The target is the periplasmic divalent cation tolerance protein from Orientia.

Target sequence: MIDYENNSSNTEDYIIILTTIASNHKTEQIASKLVKLNLAACIQIDKVRSIYFWKNDICKSSEYRLMIKTISTNYQDIENVIRQLSDYDNPQIIQLKLSAGSNEYLNWISKSCKKQSQ

Starting nanobody, numbered sequentially along the chain: QVQLQESGGGLVQAGGSLRLSCAASGSDFGDQLLTWYRQAPGKQREWVATMIDDDSANYASSVEGRFTLSRDNAKNTVYLQMNSLKPEDTAVYYCNLLYEGVTYWGQGTQVTVSS

Predicted complex (target, then binder):
């Protein structure tokens, strides 16, 4: 198992973007749009509970987490789509770099996300 | 091959209205995301509004309630109706289209709102 990433350069092509959305409708809209726009290969959706400190209180909410499988060059476009479509003023948007994956699956991500010459 | 043409900018007094158009050409578009941005002199480009699909749009808080997106599918054109304009709305307005993973920009149209 690989437990570190290469620090010599930012050469990793594959990422997972994490974001959370409040409503199921917006979650499905954002996920479908990202796939149809060829920005993401696959989006897995979890229902999650969030606990956080806000305005001197412990807040608890239920929301949907999107796990967006994509390539690193799509990060900025995906962030823009999320910010434009999300109901949150400051949505959580972070990326996780993949250190490894099966070759066939990673190749499929790349094919699904690459801009195709016609 | 995809081309965007903005129009409808101009000079208007505060409280007035303008309608911007963004016409897309390059034919047979599948799913797309059309967004208006604006940039005032000396400021960073600011998101204004996004047409998600035919009957769904999102707006920046600074323009919500005053600006409305609509679409004419026959002309492949998105309109930005801008009402109750304020001097703070003065900017170059840019149309942006995201289609099949590629982003396209128009040339921009100037909107100037005088006091």
């Amino acid at each position: 198992m690989i437990d570190y990433e290469n620090n010599s350069s930012n050469t990793e092509d594959y990422i997972i973007i994490l974001t959370t959305i409040a409503s199921n409708h917006k979650t499905e809209q954002i996920a479908s749009k990202l796939v149809k726009l060829n920005l993401a290969a696959c989006i897995q959706i979890d229902k999650v509970r969030s606990i956080y400190f806000w305005k001197n209180d412990i807040c608890k909410s239920s929301e949907y987490r999107l796990m967006i499988k994509t390539i690193s060059t799509n990060y900025q476009d995906i962030e823009n789509v999320i910010r434009q479509l999300s109901d949150y003023d400051n949505p959580q948007i972070i990326q996780l770099k993949l250190s490894a994956g099966s070759n066939e699956y990673l190749n499929w991500i790349s094919k699904s996300c690459k801009k195709q010459s016609q | 091959q995809v081309q965007l043409q903005e129009s409808g900018g101009g000079l208007v007094q505060a409280g007035g209205s303008l309608r911007l158009s963004c016409a897309a050409s390059g034919s047979d578009f599948g799913d797309q995301l059309l967004t208006w941005y604006r940039q005032a002199p000396g400021k960073q480009r600011e998101w204004v509004a996004t047409m998600i699909d035919d009957d769904s749009a999102n707006y920046a808080s600074s323009v919500e309630g005053r600006f409305t997106l609509s679409r004419d599918n026959a002309k492949n054109t998105v309109y930005l109706q801008m009402n109750s304009l304020k001097p703070e709305d003065t900017a170059v307005y840019y149309c942006n289209l995201l289609y099949e993973g590629v982003t396209y920009w128009g040339q921009g149209t100037q909107v100037t709102v005088s006091s």

All structures and binding changes here are computed predictions rather than measurements.

The first design changes binder Asp31 to His, Leu33 to Trp, Ile52 to Pro and Gly101 to Ser. Predicted binding verdict: much worsened. No reliable pose emerges. In the starting nanobody, which remains the baseline, Leu33 rests against target Lys33, Leu37, Val81 and Leu85, and Ile52 hydrogen-bonds to target Lys33 through its backbone. Tryptophan may crowd that helical surface and proline may distort CDR2, but neither is tested alone.

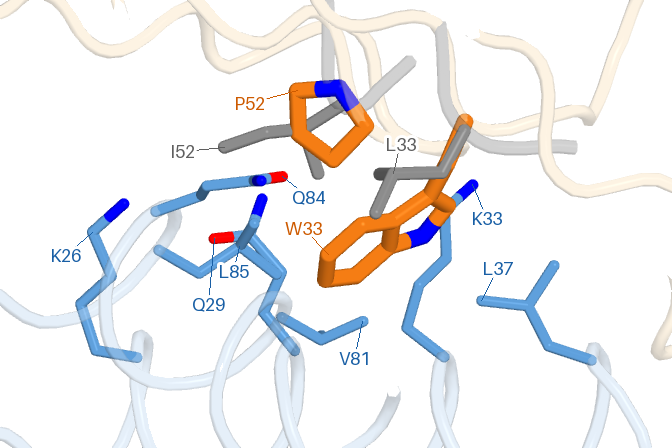
Binder Leu33 to Trp and Ile52 to Pro, overlaid on the earlier pose near target Lys33, Leu37 and Leu85, with old side chains gray, new ones orange and target residues blue. Throughout, dashed lines are the polar contacts of just the one model drawn; some don't hold up in repeat predictions, and the text doesn't count them.

Next come binder Thr50 to Lys, Ser56 to Arg, Glu100 to Lys and Val102 to Ala. Predicted affinity declines steeply from the baseline. The model cannot place this binder with confidence. Thr50 normally hydrogen-bonds to target Gln84, and Val102 leans on target Lys115. The added positive charge may suit this lysine-rich site poorly.

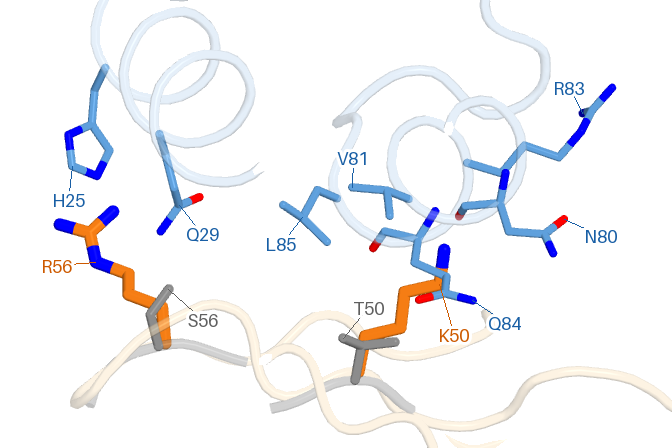
Binder Thr50 to Lys and Ser56 to Arg, overlaid on the earlier pose near target Gln29 and Gln84.

Taken together, binder Leu98 to Phe and Gly101 to Ile appear to strongly disfavor predicted binding. Both original CDR3 residues meet target Leu37, Leu98 by packing and Gly101 by a backbone hydrogen bond. The variant has no dependable pose, perhaps because this close approach leaves little room for bulk.

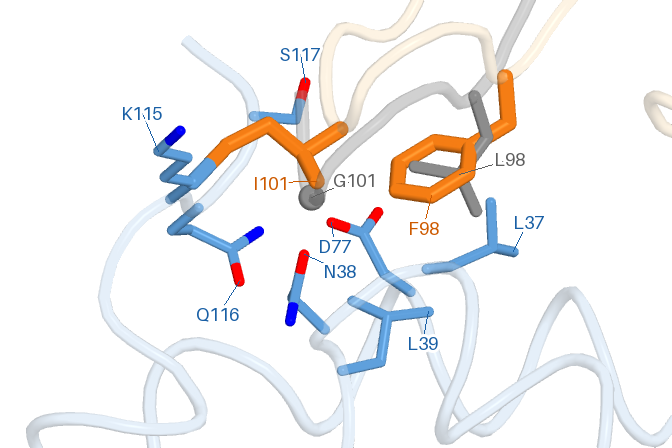
Binder Leu98 to Phe and Gly101 to Ile near target Leu37 and Leu39.

With Thr103 to His, the binder is predicted to outperform the baseline. Threonine only grazes target Asp77, whereas histidine packs against it and forms a hydrogen bond, plausibly because its ring carries a donor farther out. Elsewhere, binder Glu100 gains packing and a backbone hydrogen bond with target Gln116, while binder Thr50 stops packing against target Gln84. This design becomes the baseline.

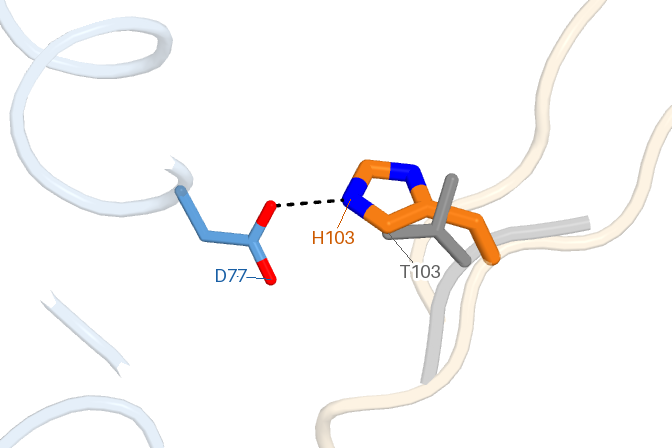
Binder Thr103 to His beside target Asp77.

After binder Leu33 to Asn, Glu100 to Asp, Gly101 to Ala and His103 to Arg, the modelled interface is plausibly far less stable. Its pose is uncertain. Asparagine is a polar substitute for a leucine that covers target Leu37 and Val81, and the histidine that bonds to target Asp77 is gone, so several causes are possible.

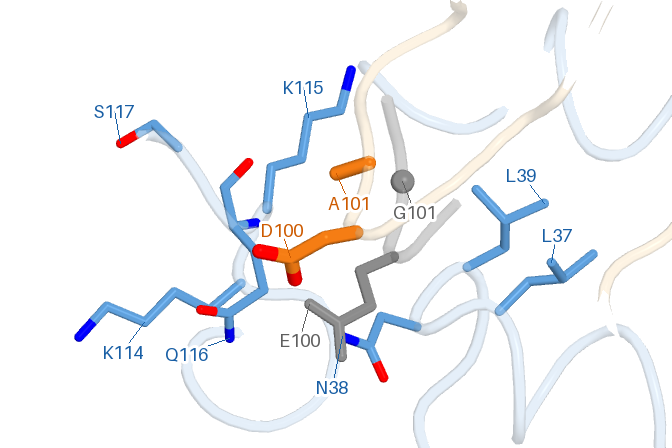
Binder Gly101 to Ala and Glu100 to Asp, overlaid on the earlier pose near target Leu37 and Gln116.

Predicted binding verdict for binder Asp31 to Ala: steady. In the current baseline, this CDR1 aspartate packs against target Lys36 and forms a salt bridge with it. Alanine keeps only the packing, which suggests that the charge pair adds little. Asp31 stays.

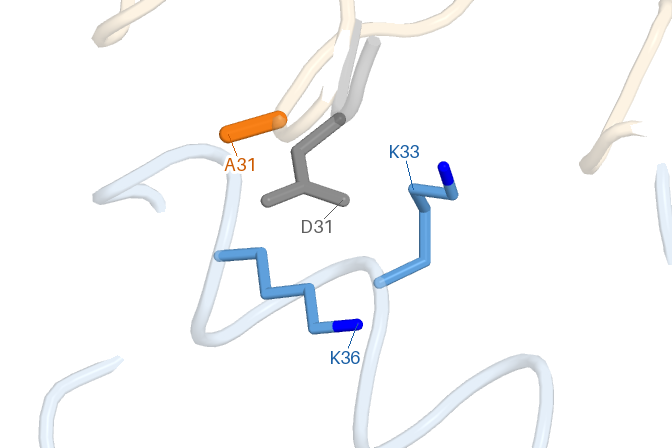
Binder Asp31 to Ala near target Lys33 and Lys36.

For binder Leu33 to Phe, Thr35 to Leu, Asn58 to Trp and Leu98 to Phe, expected affinity falls far below the baseline. No convincing complex forms. Asn58 normally hydrogen-bonds to target Lys26 and to the backbone of target Gln84 and Leu85, an arrangement tryptophan is unlikely to reproduce. The phenylalanines may also crowd target Leu37.

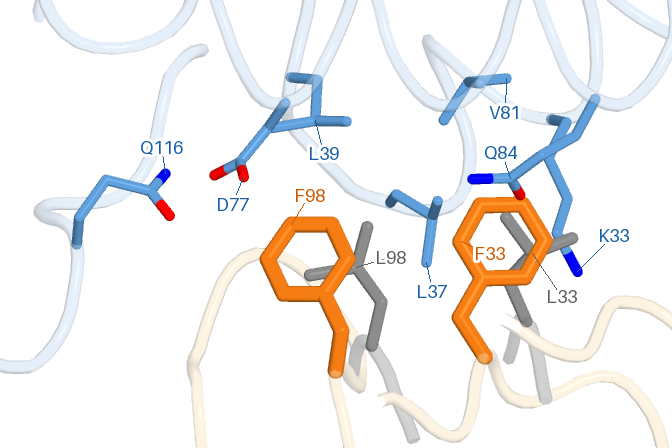
Binder Leu33 to Phe and Leu98 to Phe around target Leu37 and Val81.

As a set, binder Gly30 to Lys, Leu33 to Ile, Asn58 to Ala and Glu100 to Leu appear highly unfavorable for predicted binding. The binder's placement becomes unreliable. Gly30 has no lasting contact to lose, but alanine lacks the hydrogen-bonding amide of Asn58, and isoleucine, which branches nearer the backbone, may fit differently from Leu33.

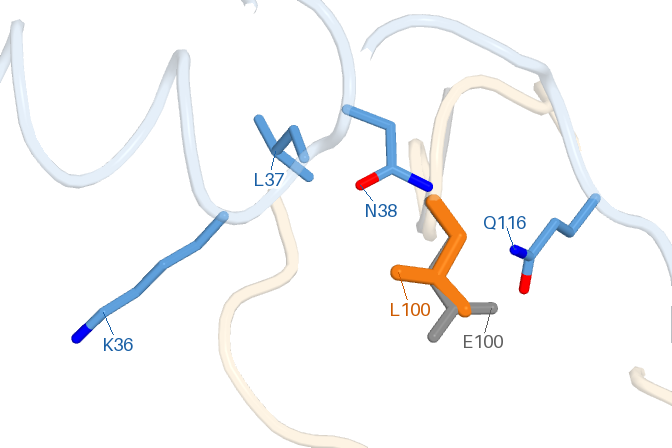
Binder Glu100 to Leu near target Leu37, Asn38 and Gln116.

With Leu33 to Tyr and Asp53 to Tyr, the binder is predicted to underperform the baseline by a wide margin. Again the pose is unresolved. Asp53 only brushes target Gln29, so disturbed packing at binder position 33 seems the likelier cause, although either ring could clash.

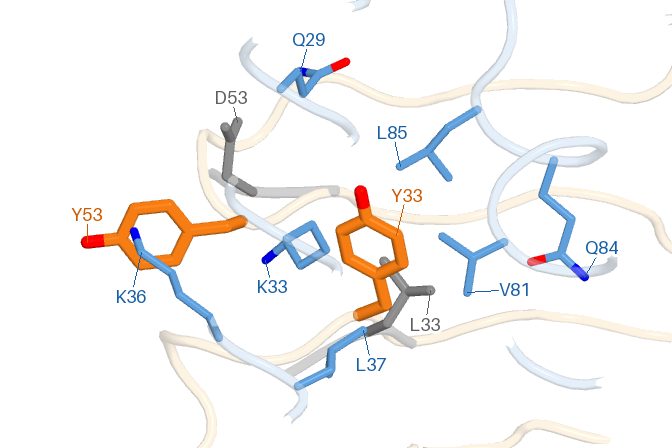
Binder Leu33 to Tyr and Asp53 to Tyr, overlaid on the earlier pose near target Gln29, Lys33 and Leu37.

Following binder Gly30 to Leu, Thr35 to Phe, Thr50 to Gly and Asn58 to Leu, the computed interface is plausibly much less stable. The model settles on no pose. Glycine and leucine lack the polar groups with which Thr50 and Asn58 hold target Gln84 and its surroundings, which may leave these partners unsatisfied.

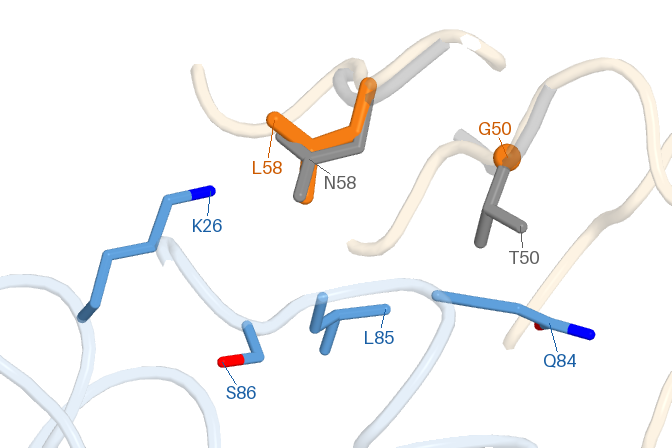
Binder Asn58 to Leu and Thr50 to Gly, overlaid on the earlier pose near target Lys26, Gln84 and Leu85.

Predicted binding verdict for binder Ile52 to Leu, Ser56 to Pro, Glu100 to Gln and His103 to Asn: sharply worsened. There is no trustworthy pose to inspect. In the baseline, Ile52 packs against target Gln29 and Leu85, and Ser56 hydrogen-bonds to that glutamine. Proline removes the hydroxyl and restricts CDR2, while asparagine may fall short of target Asp77.

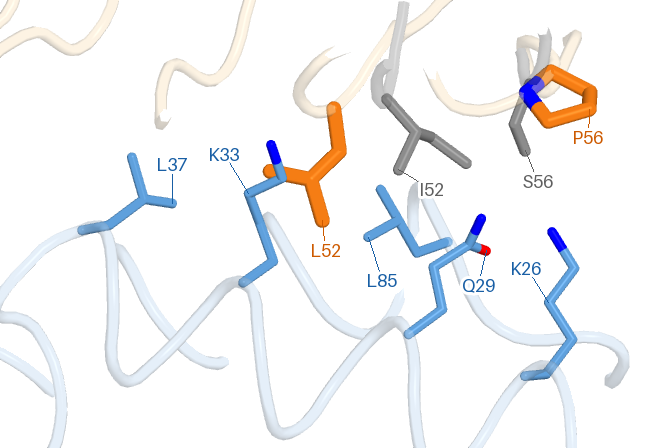
Binder Ile52 to Leu and Ser56 to Pro, overlaid on the earlier pose near target Gln29 and Leu85.

With binder Leu33 to Arg and Glu100 to Leu, predicted affinity drops well below the baseline. The complex is poorly defined. Arginine would bring a positive charge beside target Lys33 and onto nonpolar Leu37 and Val81. That seems harder to accommodate than leucine at binder position 100, whose hydrogen bond to target Gln116 uses only the backbone.

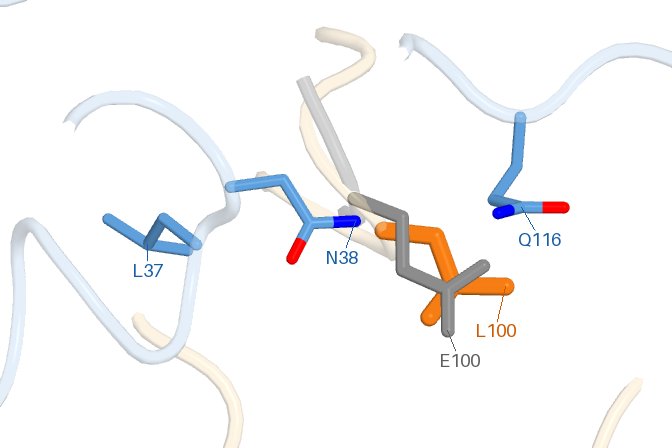
Binder Glu100 to Leu, overlaid on the earlier pose near target Leu37, Asn38 and Gln116.

On its own, binder Ser56 to Ala appears to disfavor predicted binding. Serine hydrogen-bonds to target Gln29, whereas alanine makes no lasting target contact. Only a hydroxyl is removed, so that bond probably contributes. Ser56 stays.

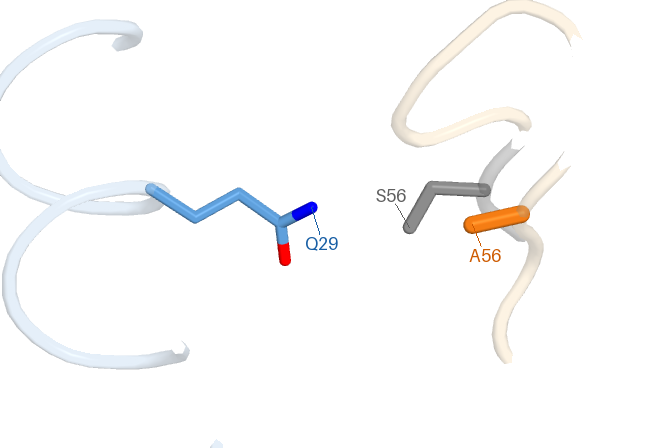
Binder Ser56 to Ala beside target Gln29.

Carrying Glu100 to His and Val102 to Gln, the binder is expected to perform like the baseline. Histidine keeps the packing and backbone bond to target Gln116 and adds a hydrogen bond to it. Glutamine still lies against target Lys115 but loses the valine's packing on Gln116. The gain and loss may cancel, and neither replacement is kept.

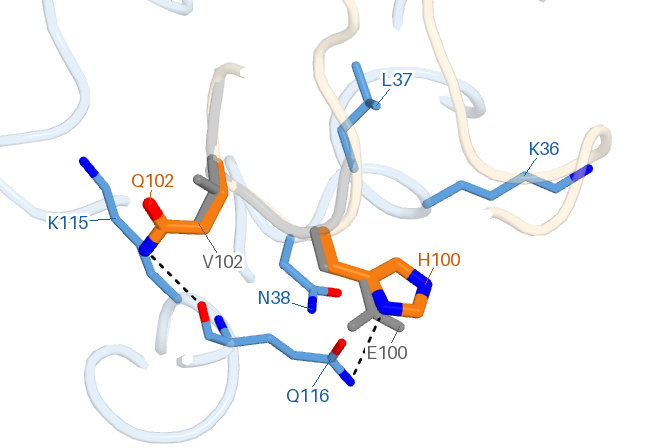
Binder Glu100 to His and Val102 to Gln near target Lys115 and Gln116.

After binder Phe29 to Ser and Glu100 to Gln, the modelled interface is plausibly more stable. The contacts do not explain why: neither residue at position 29 steadily touches the target, and glutamine meets target Gln116 as glutamate does. Both replacements enter the baseline.

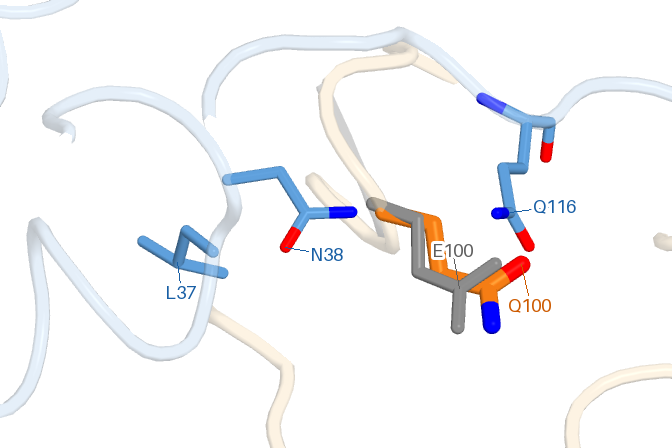
Binder Glu100 to Gln near target Asn38 and Gln116.

Predicted binding verdict for binder Asp28 to Ile, Asp31 to Glu, Tyr99 to Thr and Gln100 to Leu: improved. Where Asp31 only skims the target, the longer glutamate packs against target Lys33, Lys36 and Leu37 and forms a salt bridge with that Lys33.

The target's terminal Gln118 also joins the interface. Binder Thr99 hydrogen-bonds to it where tyrosine had no steady contact, Ile28 brushes it, and Leu100 packs against it while still holding target Gln116. Binder Val2 and Ser29 gain hydrogen bonds to Gln118 too. No single replacement can be credited, and all carry into the baseline. Leu100 is evidently tolerated here, so its earlier losses probably stem from the accompanying replacements.

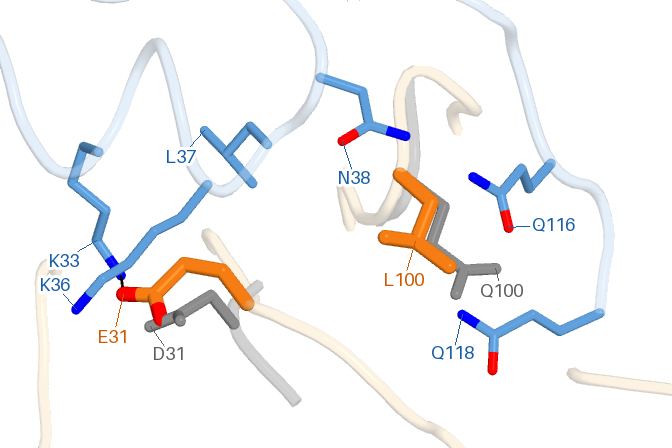
Binder Gln100 to Leu and Asp31 to Glu near target Lys33, Lys36, Gln116 and Gln118.

For binder Ile28 to Val, predicted affinity shows no real departure from the baseline. Both side chains make only glancing contact with target Gln118, so the missing methyl group probably has little to do. Ile28 stays.

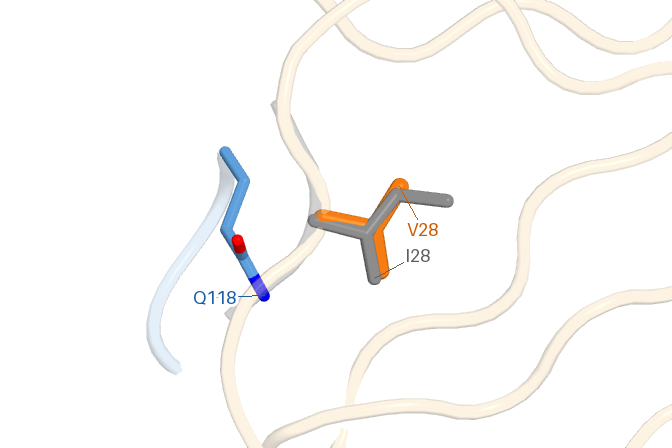
Binder Ile28 to Val near target Gln118.

By itself, binder Leu100 to Met appears neutral for predicted binding. Methionine, similarly nonpolar but more flexible, preserves the backbone bond to target Gln116 and the packing against Gln116 and Gln118. Binder Ser29 loses a hydrogen bond to target Gln118 at no apparent cost. Leu100 stays.

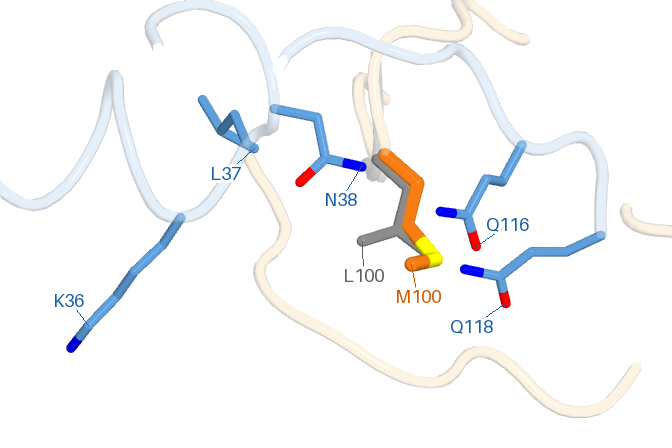
Binder Leu100 to Met near target Gln116 and Gln118.

The best design overall carries Asp28 to Ile, Phe29 to Ser, Asp31 to Glu, Tyr99 to Thr, Glu100 to Leu and Thr103 to His. It is predicted to bind far better than the starting nanobody, with a confidently modelled interface.

Final sequence: QVQLQESGGGLVQAGGSLRLSCAASGSISGEQLLTWYRQAPGKQREWVATMIDDDSANYASSVEGRFTLSRDNAKNTVYLQMNSLKPEDTAVYYCNLLTLGVHYWGQGTQVTVSS

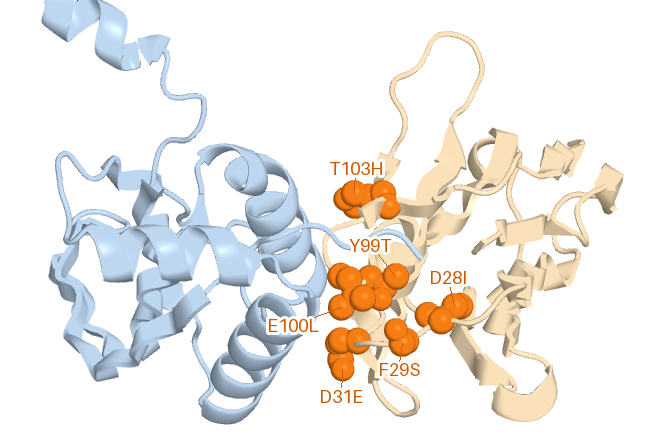
The final complex, with the target pale blue, the binder pale orange and side chains that differ from the start as orange spheres.

Against the target's helices, the predictions favor keeping binder Leu33, Ile52, Leu98 and Gly101, which cover the surface around target Leu37, Val81 and Leu85. Around them, they favor well-placed polar groups: binder Ser56 for target Gln29, His103 for target Asp77, Tyr37 and Thr50 for target Gln84, and Asn58 for target Lys26 and the backbone of Gln84 and Leu85. Ser56 and His103 have the clearest support, from single replacements.

The predictions also favor engaging the target's tail, from Lys115 to Gln118, through backbone hydrogen bonds, polar binder Ser29 and Thr99, and packing from Leu100 and Val102. Binder positions 28, 31 and 100 allow some variety. What they suggest avoiding is replacement of binder Leu33 or Asn58, a side chain at 101, an aromatic ring at 98 and proline in CDR2, although each of these is tested only alongside other replacements.